# Minibinder variants against a tail fiber assembly protein

The target is a tail fiber assembly protein from Pseudomonadota, possibly a single domain of it.

Target sequence: MKYVIEKNSSAVSQISVWTPSLANKCHLVGNSQPPKSLPFELKGGANLRLVRTVKVNPNPYQYVVDDGGALVGDEWVIIQSLQDKSQDQIAKQKRDEINPEAARRIEEIAPLWKQVRGGERAIQLIEIKSDREWTQNEAAEAAYLRTKRAEIETIRQKSNDLMSMPDAELVNVDVFNDVTWEAS

The binder is a 63-residue minibinder with two helices.

Starting sequence: SDDDLFEEFGNVFENFVKSMEKAKRVMAGAPEKAKEKERKKIARKYKKLFEKVMKKIEEKEAQ

Folding the sequences together gives this model.
Amino acid sequence: MKYVIEKNSSAVSQISVWTPSLANKCHLVGNSQPPKSLPFELKGGANLRLVRTVKVNPNPYQYVVDDGGALVGDEWVIIQSLQDKSQDQIAKQKRDEINPEAARRIEEIAPLWKQVRGGERAIQLIEIKSDREWTQNEAAEAAYLRTKRAEIETIRQKSNDLMSMPDAELVNVDVFNDVTWEAS
Amino acid sequence: SDDDLFEEFGNVFENFVKSMEKAKRVMAGAPEKAKEKERKKIARKYKKLFEKVMKKIEEKEAQ
């Protein structure tokens, strides 16, 4: 819970949790707990008041902005609002998201241990092909390996395209959406 | 570095498949022994390249 000292409808202290500093300003030195009844009348026509915040929930591309608060009834009420980040701030943040998301998607297609096993099989398929044509199953295995490379190459190409995108376009892209990473 | 090894892995196998497909087109009219010789030459090249990539991956896993 947060508190403020108010006088004549103005905040005359910082808004804070109950602290020894705030207790001292209230002439309640040594009290580890605030007064049970609020508002609490202080000397000189000031009052200790509970602070209530009307919160908003920002998305990753917004700031929360406080209005500094005002006296509303018995409480000091802070109203939060949302403000969008600038175009270049959003674009920079999205560019920072691109490579980690690409890496996550590539790992899901073929983690390193699976690539190692695929590589061992690829060597076997190379040896077989030197002597004879692949069977239907062997050709399917080779096609599977090529398909996985194509899927990964699609992710890499999309990553490069996104990194090169102008800020004005990038701000409208959801880096975490599957559609963003699909082949064109 | 992991990205570099993965790219090298995929490139070697894809280039092997492409080289075999190109050899099939180029040598369509050649004697069967010439086709076999070319297939073995390509396979030896890409087996060595693939083994080098796999060795690098195994060395990195050991760290």

The site on the target is mostly helical. One stretch runs from L112 to D131, a loop contributes E133 and W134, and a further stretch presents A142, R146, R149, E153 and R156. All structures and binding effects here come from computation, not measurement. Each variant is built on, and compared with, the best design so far, called the working design.

## 1. F13I

The takeaway for F13I is that predicted binding deteriorates. In the binder's first helix, F13 rests against target A122, I126, A142 and L145. With isoleucine, the binder cannot be placed reliably, so its new contacts are unknown. A shorter, branched side chain probably fills this hydrophobic pocket less well than a ring. The swap is dropped.

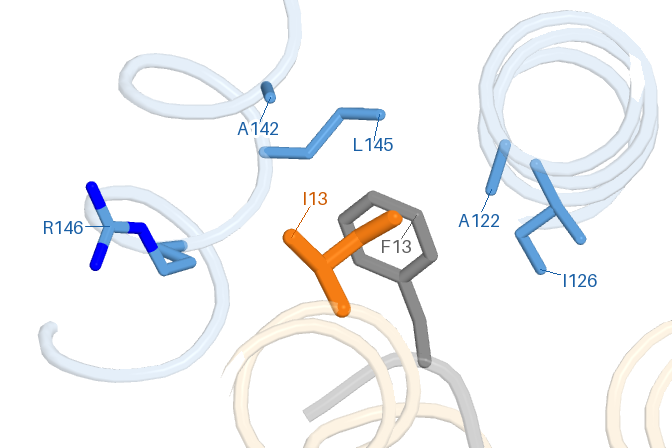
F13I beside target A122, I126, A142, L145 and R146, with the old side chain gray, the new one orange and target residues blue. Dashes in these pictures mark polar contacts in a single prediction; the text counts only contacts that most of the models share.

## 2. E7D, A43S, Y46W and M54I

Put simply, these four swaps are predicted to make the binder stick less tightly. Binder A43 lies against target I126 and S130, and binder M54 against target V116 and G119, while E7 and Y46 only graze the site. The variant has no dependable pose. Disturbed packing along the second helix is plausible, but no single swap can be blamed, and none is kept.

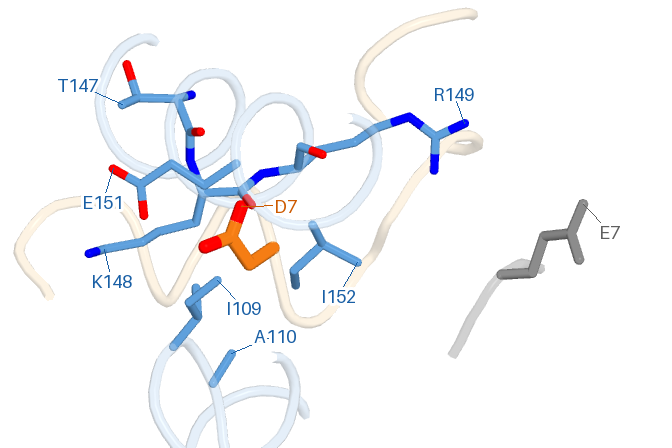
E7D, with the variant laid onto the earlier design's pose, shown with target residues including K148, R149, E151 and I152.

## 3. N11E and E58K

In the N11E and E58K mutant, modelled binding is enhanced. On the binder's second helix, E58 puts a negative charge near target E120. Lysine replaces that likely repulsion with a salt bridge and also lies against target V116. Binder position 11 only brushes target R149 with either side chain, so E58K is the likelier cause, though it is not tested alone. Elsewhere, binder K24 gains a salt bridge to target E133. Both swaps enter the working design.

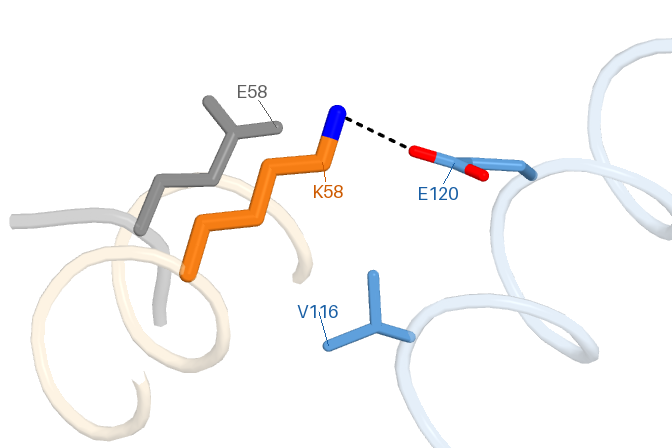
E58K with target V116 and E120.

## 4. D2L, E7R, E11N and E61I

With these swaps, computed binding comes out far stronger than for the working design. Binder D2 has no lasting contact, whereas L2 reaches target L112. Binder I61 meets the same leucine, as E61 does, but with a wholly nonpolar side chain, and binder F6 gains contact with target L112 and V116. Together they suggest a better hydrophobic cluster at this end of the site.

E7R moves a salt bridge from target R156 to target E153, and E11N restores the starting residue, which makes no stable contact. The credit cannot be divided, and all four carry forward.

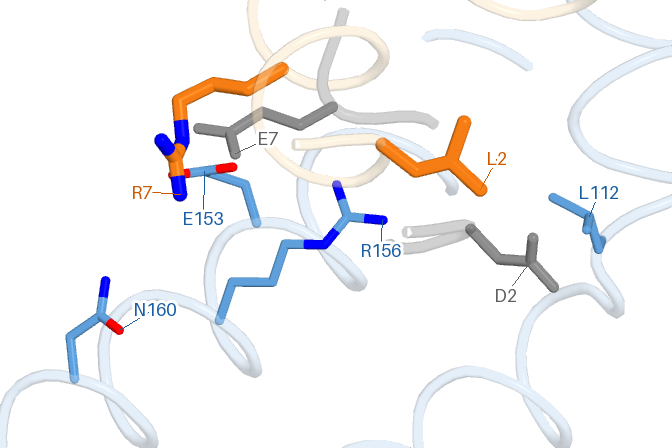
E7R and D2L with target L112, E153, R156 and N160.

## 5. F13V, E14D, F16H and R39L

Taken as a whole, this variant is expected to bind far less tightly than the working design. Before the swaps, binder F13 fills its pocket, E14 pairs with target R146, and binder F16 covers target I126, K129 and W134. Binder R39 makes only glancing contact. No trustworthy pose emerges afterward. Removing two neighboring phenylalanines probably strips out much of the hydrophobic packing, although the other swaps may contribute. The working design stands.

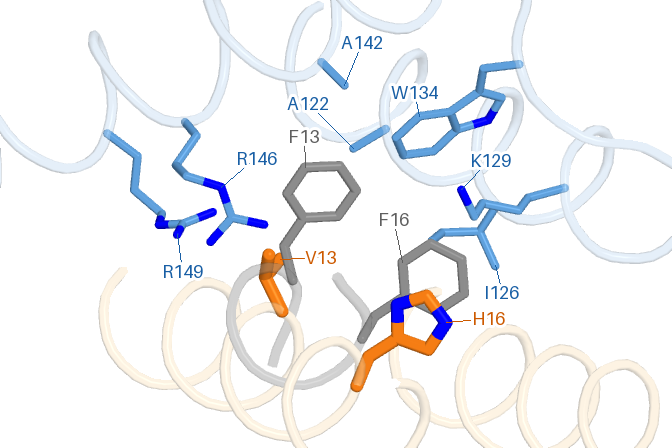
F13V and F16H with target residues including A122, I126, K129, W134 and A142.

## 6. F9L

For F9L, the takeaway is that predicted binding improves. In the first helix, F9 sits against target G119 and A122, while the smaller leucine only skims G119. The gains appear elsewhere: binder F13 reaches target W134, binder K47 meets target I123, and binder F50 meets target G119. Binder M54 loses target V116 and I123. Less bulk at position 9 may let neighboring side chains settle more favorably. L9 is kept.

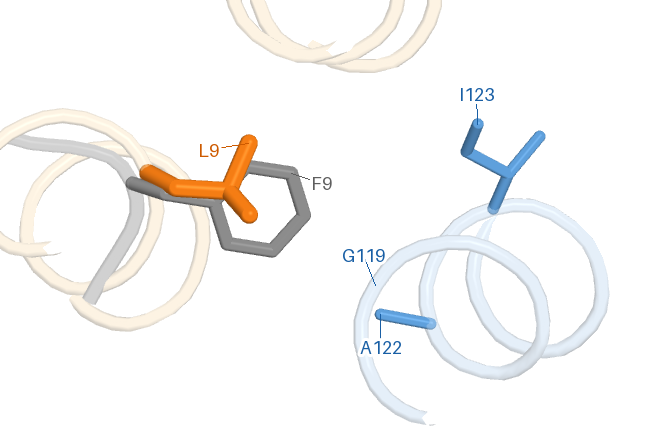
F9L with target G119, A122 and I123.

## 7. F6Y

In short, F6Y loosens the binder's predicted hold on the target. Either ring at this first-helix position lies against target L112 and Q115, but the variant loses the contact between binder F13 and target W134. The added hydroxyl may be awkward in a partly buried spot, though the local contacts do not explain the result. F6 stays.

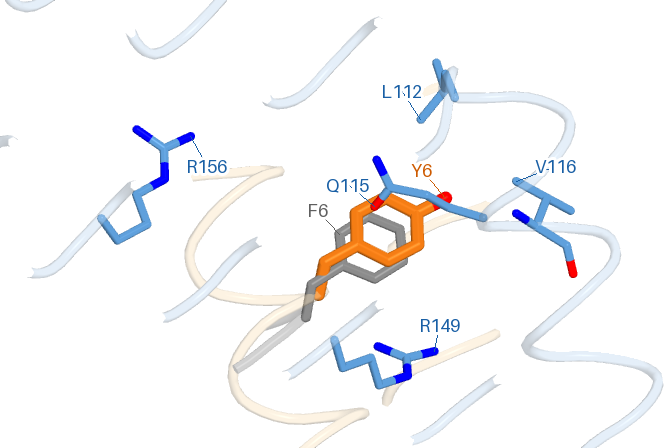
F6Y with target L112, Q115, V116, R149 and R156.

## 8. D3G, F13M, Y46F and F50L

In this mutant, modelled binding is greatly diminished. Binder F13 touches target A122, I126, W134, A142 and R146, of which methionine keeps only A122. D3G removes a salt bridge to target R156 and puts a flexible glycine in the first helix. In the second helix, F50L loses target G119, and position 46 remains marginal. The poorly filled pocket and lost charge pair are the likeliest causes, but neither is isolated here. All four swaps are discarded.

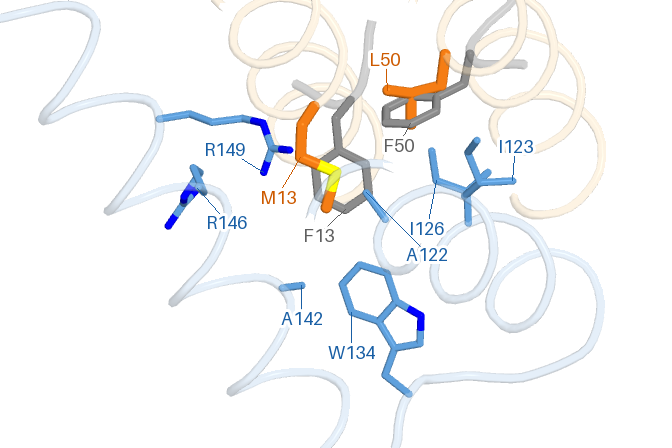
F13M and F50L with target residues including A122, I123, I126, W134 and A142.

## 9. R7K, M20E and F50A

With these three swaps, predicted binding comes out stronger than for the working design. Binder K7 still touches target E153 without arginine's salt bridge, but it no longer holds a positive charge close to target R156. Binder E20 rests on target K129, as methionine does, and brings a complementary charge. F50A gives up target G119, A122 and I126, keeping I123.

Meanwhile, binder L9 settles onto target G119 and binder F13 reaches target L125, though binder D3 loses its salt bridge. Less bulk may again allow a closer fit, or the charge changes may matter more. All three are retained.

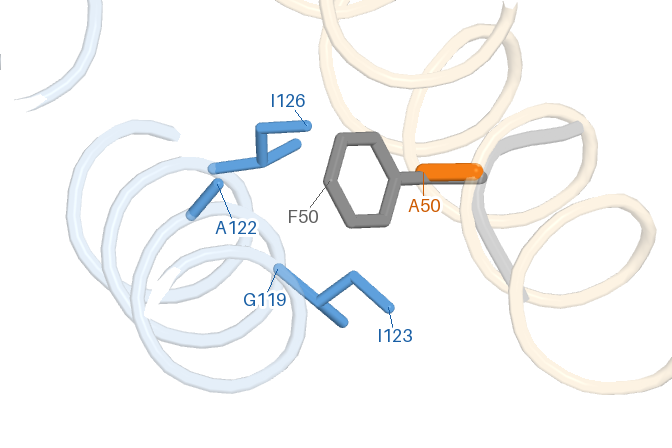
F50A with target G119, A122, I123 and I126.

## 10. S1R, D3S, F16I and E51L

Taken together, these swaps are expected to bind the target less tightly than the working design does. Binder F16 spans target I126, K129 and W134, while isoleucine reaches only I126. D3S loses a backbone hydrogen bond with target R156. Binder R1 finds no steady partner, and E51L preserves contact with target I123. The losses at positions 16 and 3 offer a reasonable, unproven explanation. Nothing carries forward.

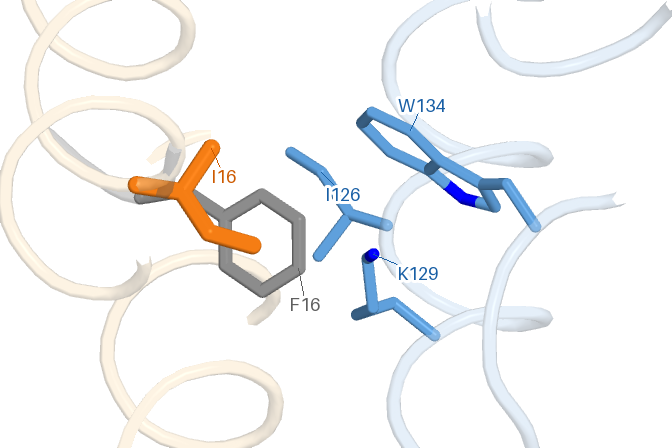
F16I with target I126, K129 and W134.

## 11. G10Y and F13D

The upshot of G10Y and F13D is that computed binding deteriorates. Where binder G10 hardly meets target R149, tyrosine lies along R149, A150 and E153. Binder D13 forms salt bridges with target R146 and R149, but the ring's pocket contacts vanish, and binder E14 loses its own bridge to target R146. The new contacts apparently cannot repay the loss of hydrophobic burial. Neither swap is kept.

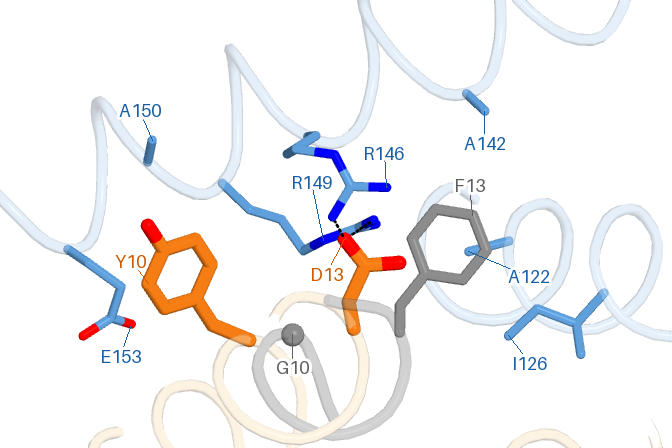
F13D and G10Y with target residues including A122, I126, R146, R149 and E153.

## 12. D3E, F13L and K24E

Put simply, these swaps are predicted to make the binder stick less tightly. Of the pocket around binder F13, leucine retains only target A122. K24E escapes the like charge of target K129 but turns a salt bridge with target E133 into a likely repulsion. D3E loses the backbone hydrogen bond with target R156. Any of these could contribute, and the working design is unchanged.

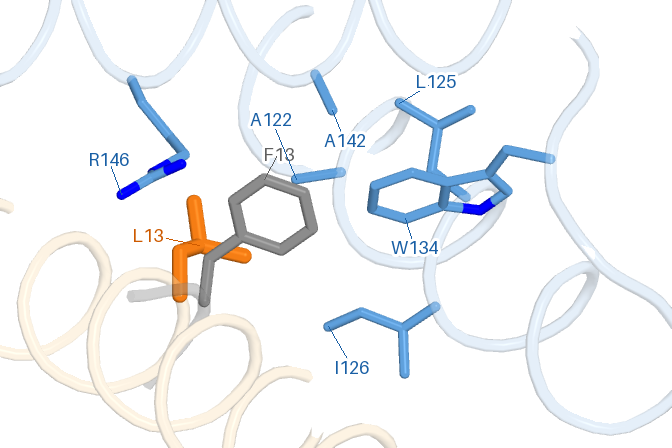
F13L with target A122, L125, I126, W134, A142 and R146.

## 13. F13P

In the F13P mutant, predicted binding is sharply diminished. Proline barely reaches target A122 and loses the ring's other contacts, while binder V17 parts from target R146. Proline also lacks the backbone NH needed for helical hydrogen bonding, so it probably distorts the first helix as well as emptying the pocket. The swap is rejected.

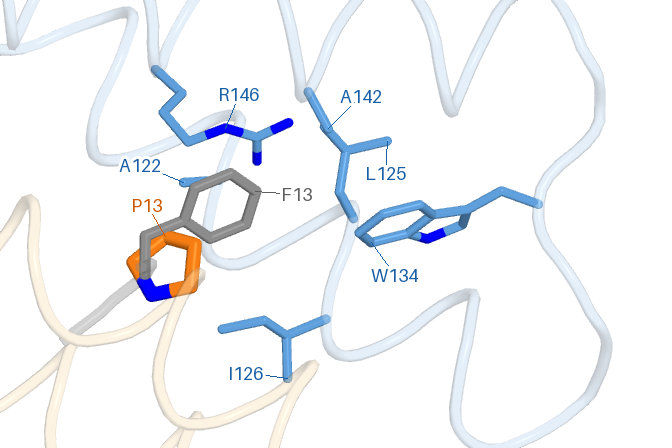
F13P with target A122, L125, I126, W134, A142 and R146.

## 14. F13M

With F13M, modelled binding comes out weaker than for the working design. Methionine touches only target I126, leaving the rest of the pocket unengaged. Because this swap comes alone, it suggests that hydrophobicity is not enough here and that the broad, flat shape of the ring matters. F13 stays.

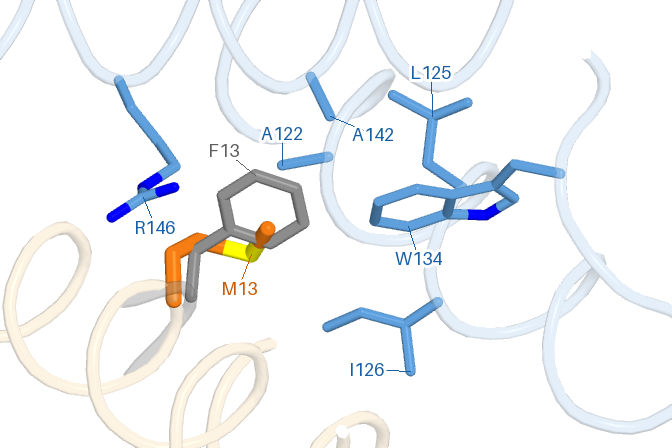
F13M with target A122, L125, I126, W134, A142 and R146.

## 15. F6L, V17L, K24A and M54L

As a whole, this variant is expected to bind about as tightly as the working design. Binder L6 keeps target L112 and Q115 but loses V116, and binder L54 keeps target E120 and I123 but loses G119. V17L adds contact with target W134. K24A removes both an attraction to target E133 and a repulsion from target K129. Small gains and losses may cancel, and the swaps are not adopted.

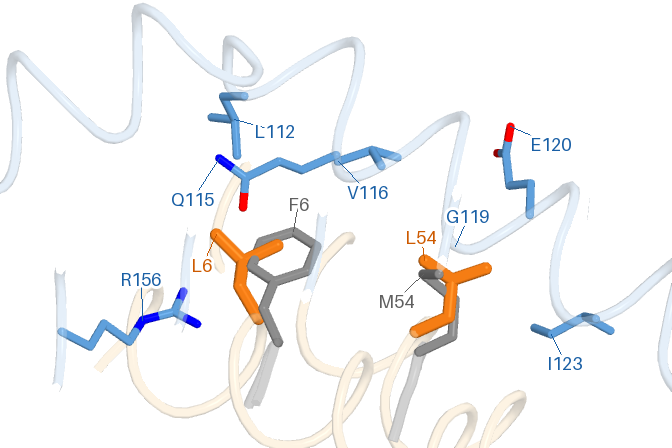
M54L and F6L with target residues including L112, Q115, V116, G119, E120 and I123.

## 16. K24N

The takeaway for K24N is that predicted binding holds steady. Binder K24, in the first helix, pairs with target E133 but also sits near the positive target K129. Asparagine only brushes E133. Losing attraction and repulsion together plausibly leaves little net change. The working design keeps K24.

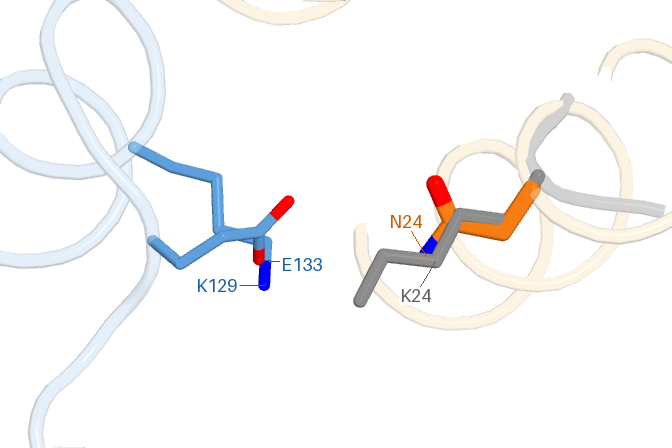
K24N with target K129 and E133.

## The final design

Variant 9 is the best overall, with a confidently modelled interface and predicted binding far better than that of the start. Its net swaps are D2L, E7K, F9L, M20E, F50A, E58K and E61I.

Final sequence: SLDDLFKELGNVFENFVKSEEKAKRVMAGAPEKAKEKERKKIARKYKKLAEKVMKKIKEKIAQ

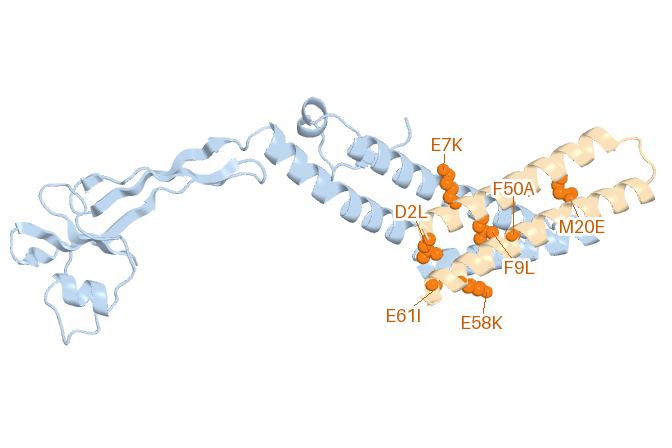
The whole final complex, with the target pale blue, the binder pale orange and side chains that differ from the start as orange spheres.

## What this target wants from a binder

Above all, the predictions favor phenylalanine at binder position 13, in the pocket formed by target A122, L125, I126, W134, A142 and R146. Every variant that replaces it fares worse, including the single swaps to isoleucine, methionine and proline. Binder F16 also appears worth keeping, though that evidence comes from combined swaps.

Around target L112, they favor nonpolar side chains at binder positions 2, 6 and 61, with phenylalanine preferred to tyrosine at 6. Opposite target G119 and A122, smaller residues do well: leucine at binder position 9 and, as part of a group of swaps, alanine at 50.

The favored charge pattern puts positive binder residues at 58, 47 and 7, facing target E120, E127 and E153 respectively. Acidic binder residues at 3 and 4 face target R156, and another at 14 faces target R146. None of these pairings is tested alone, and the salt bridge from binder position 24 appears dispensable. The predictions argue against an acid beside target E120, proline in the middle of the first helix, and trading the central aromatic ring for salt bridges.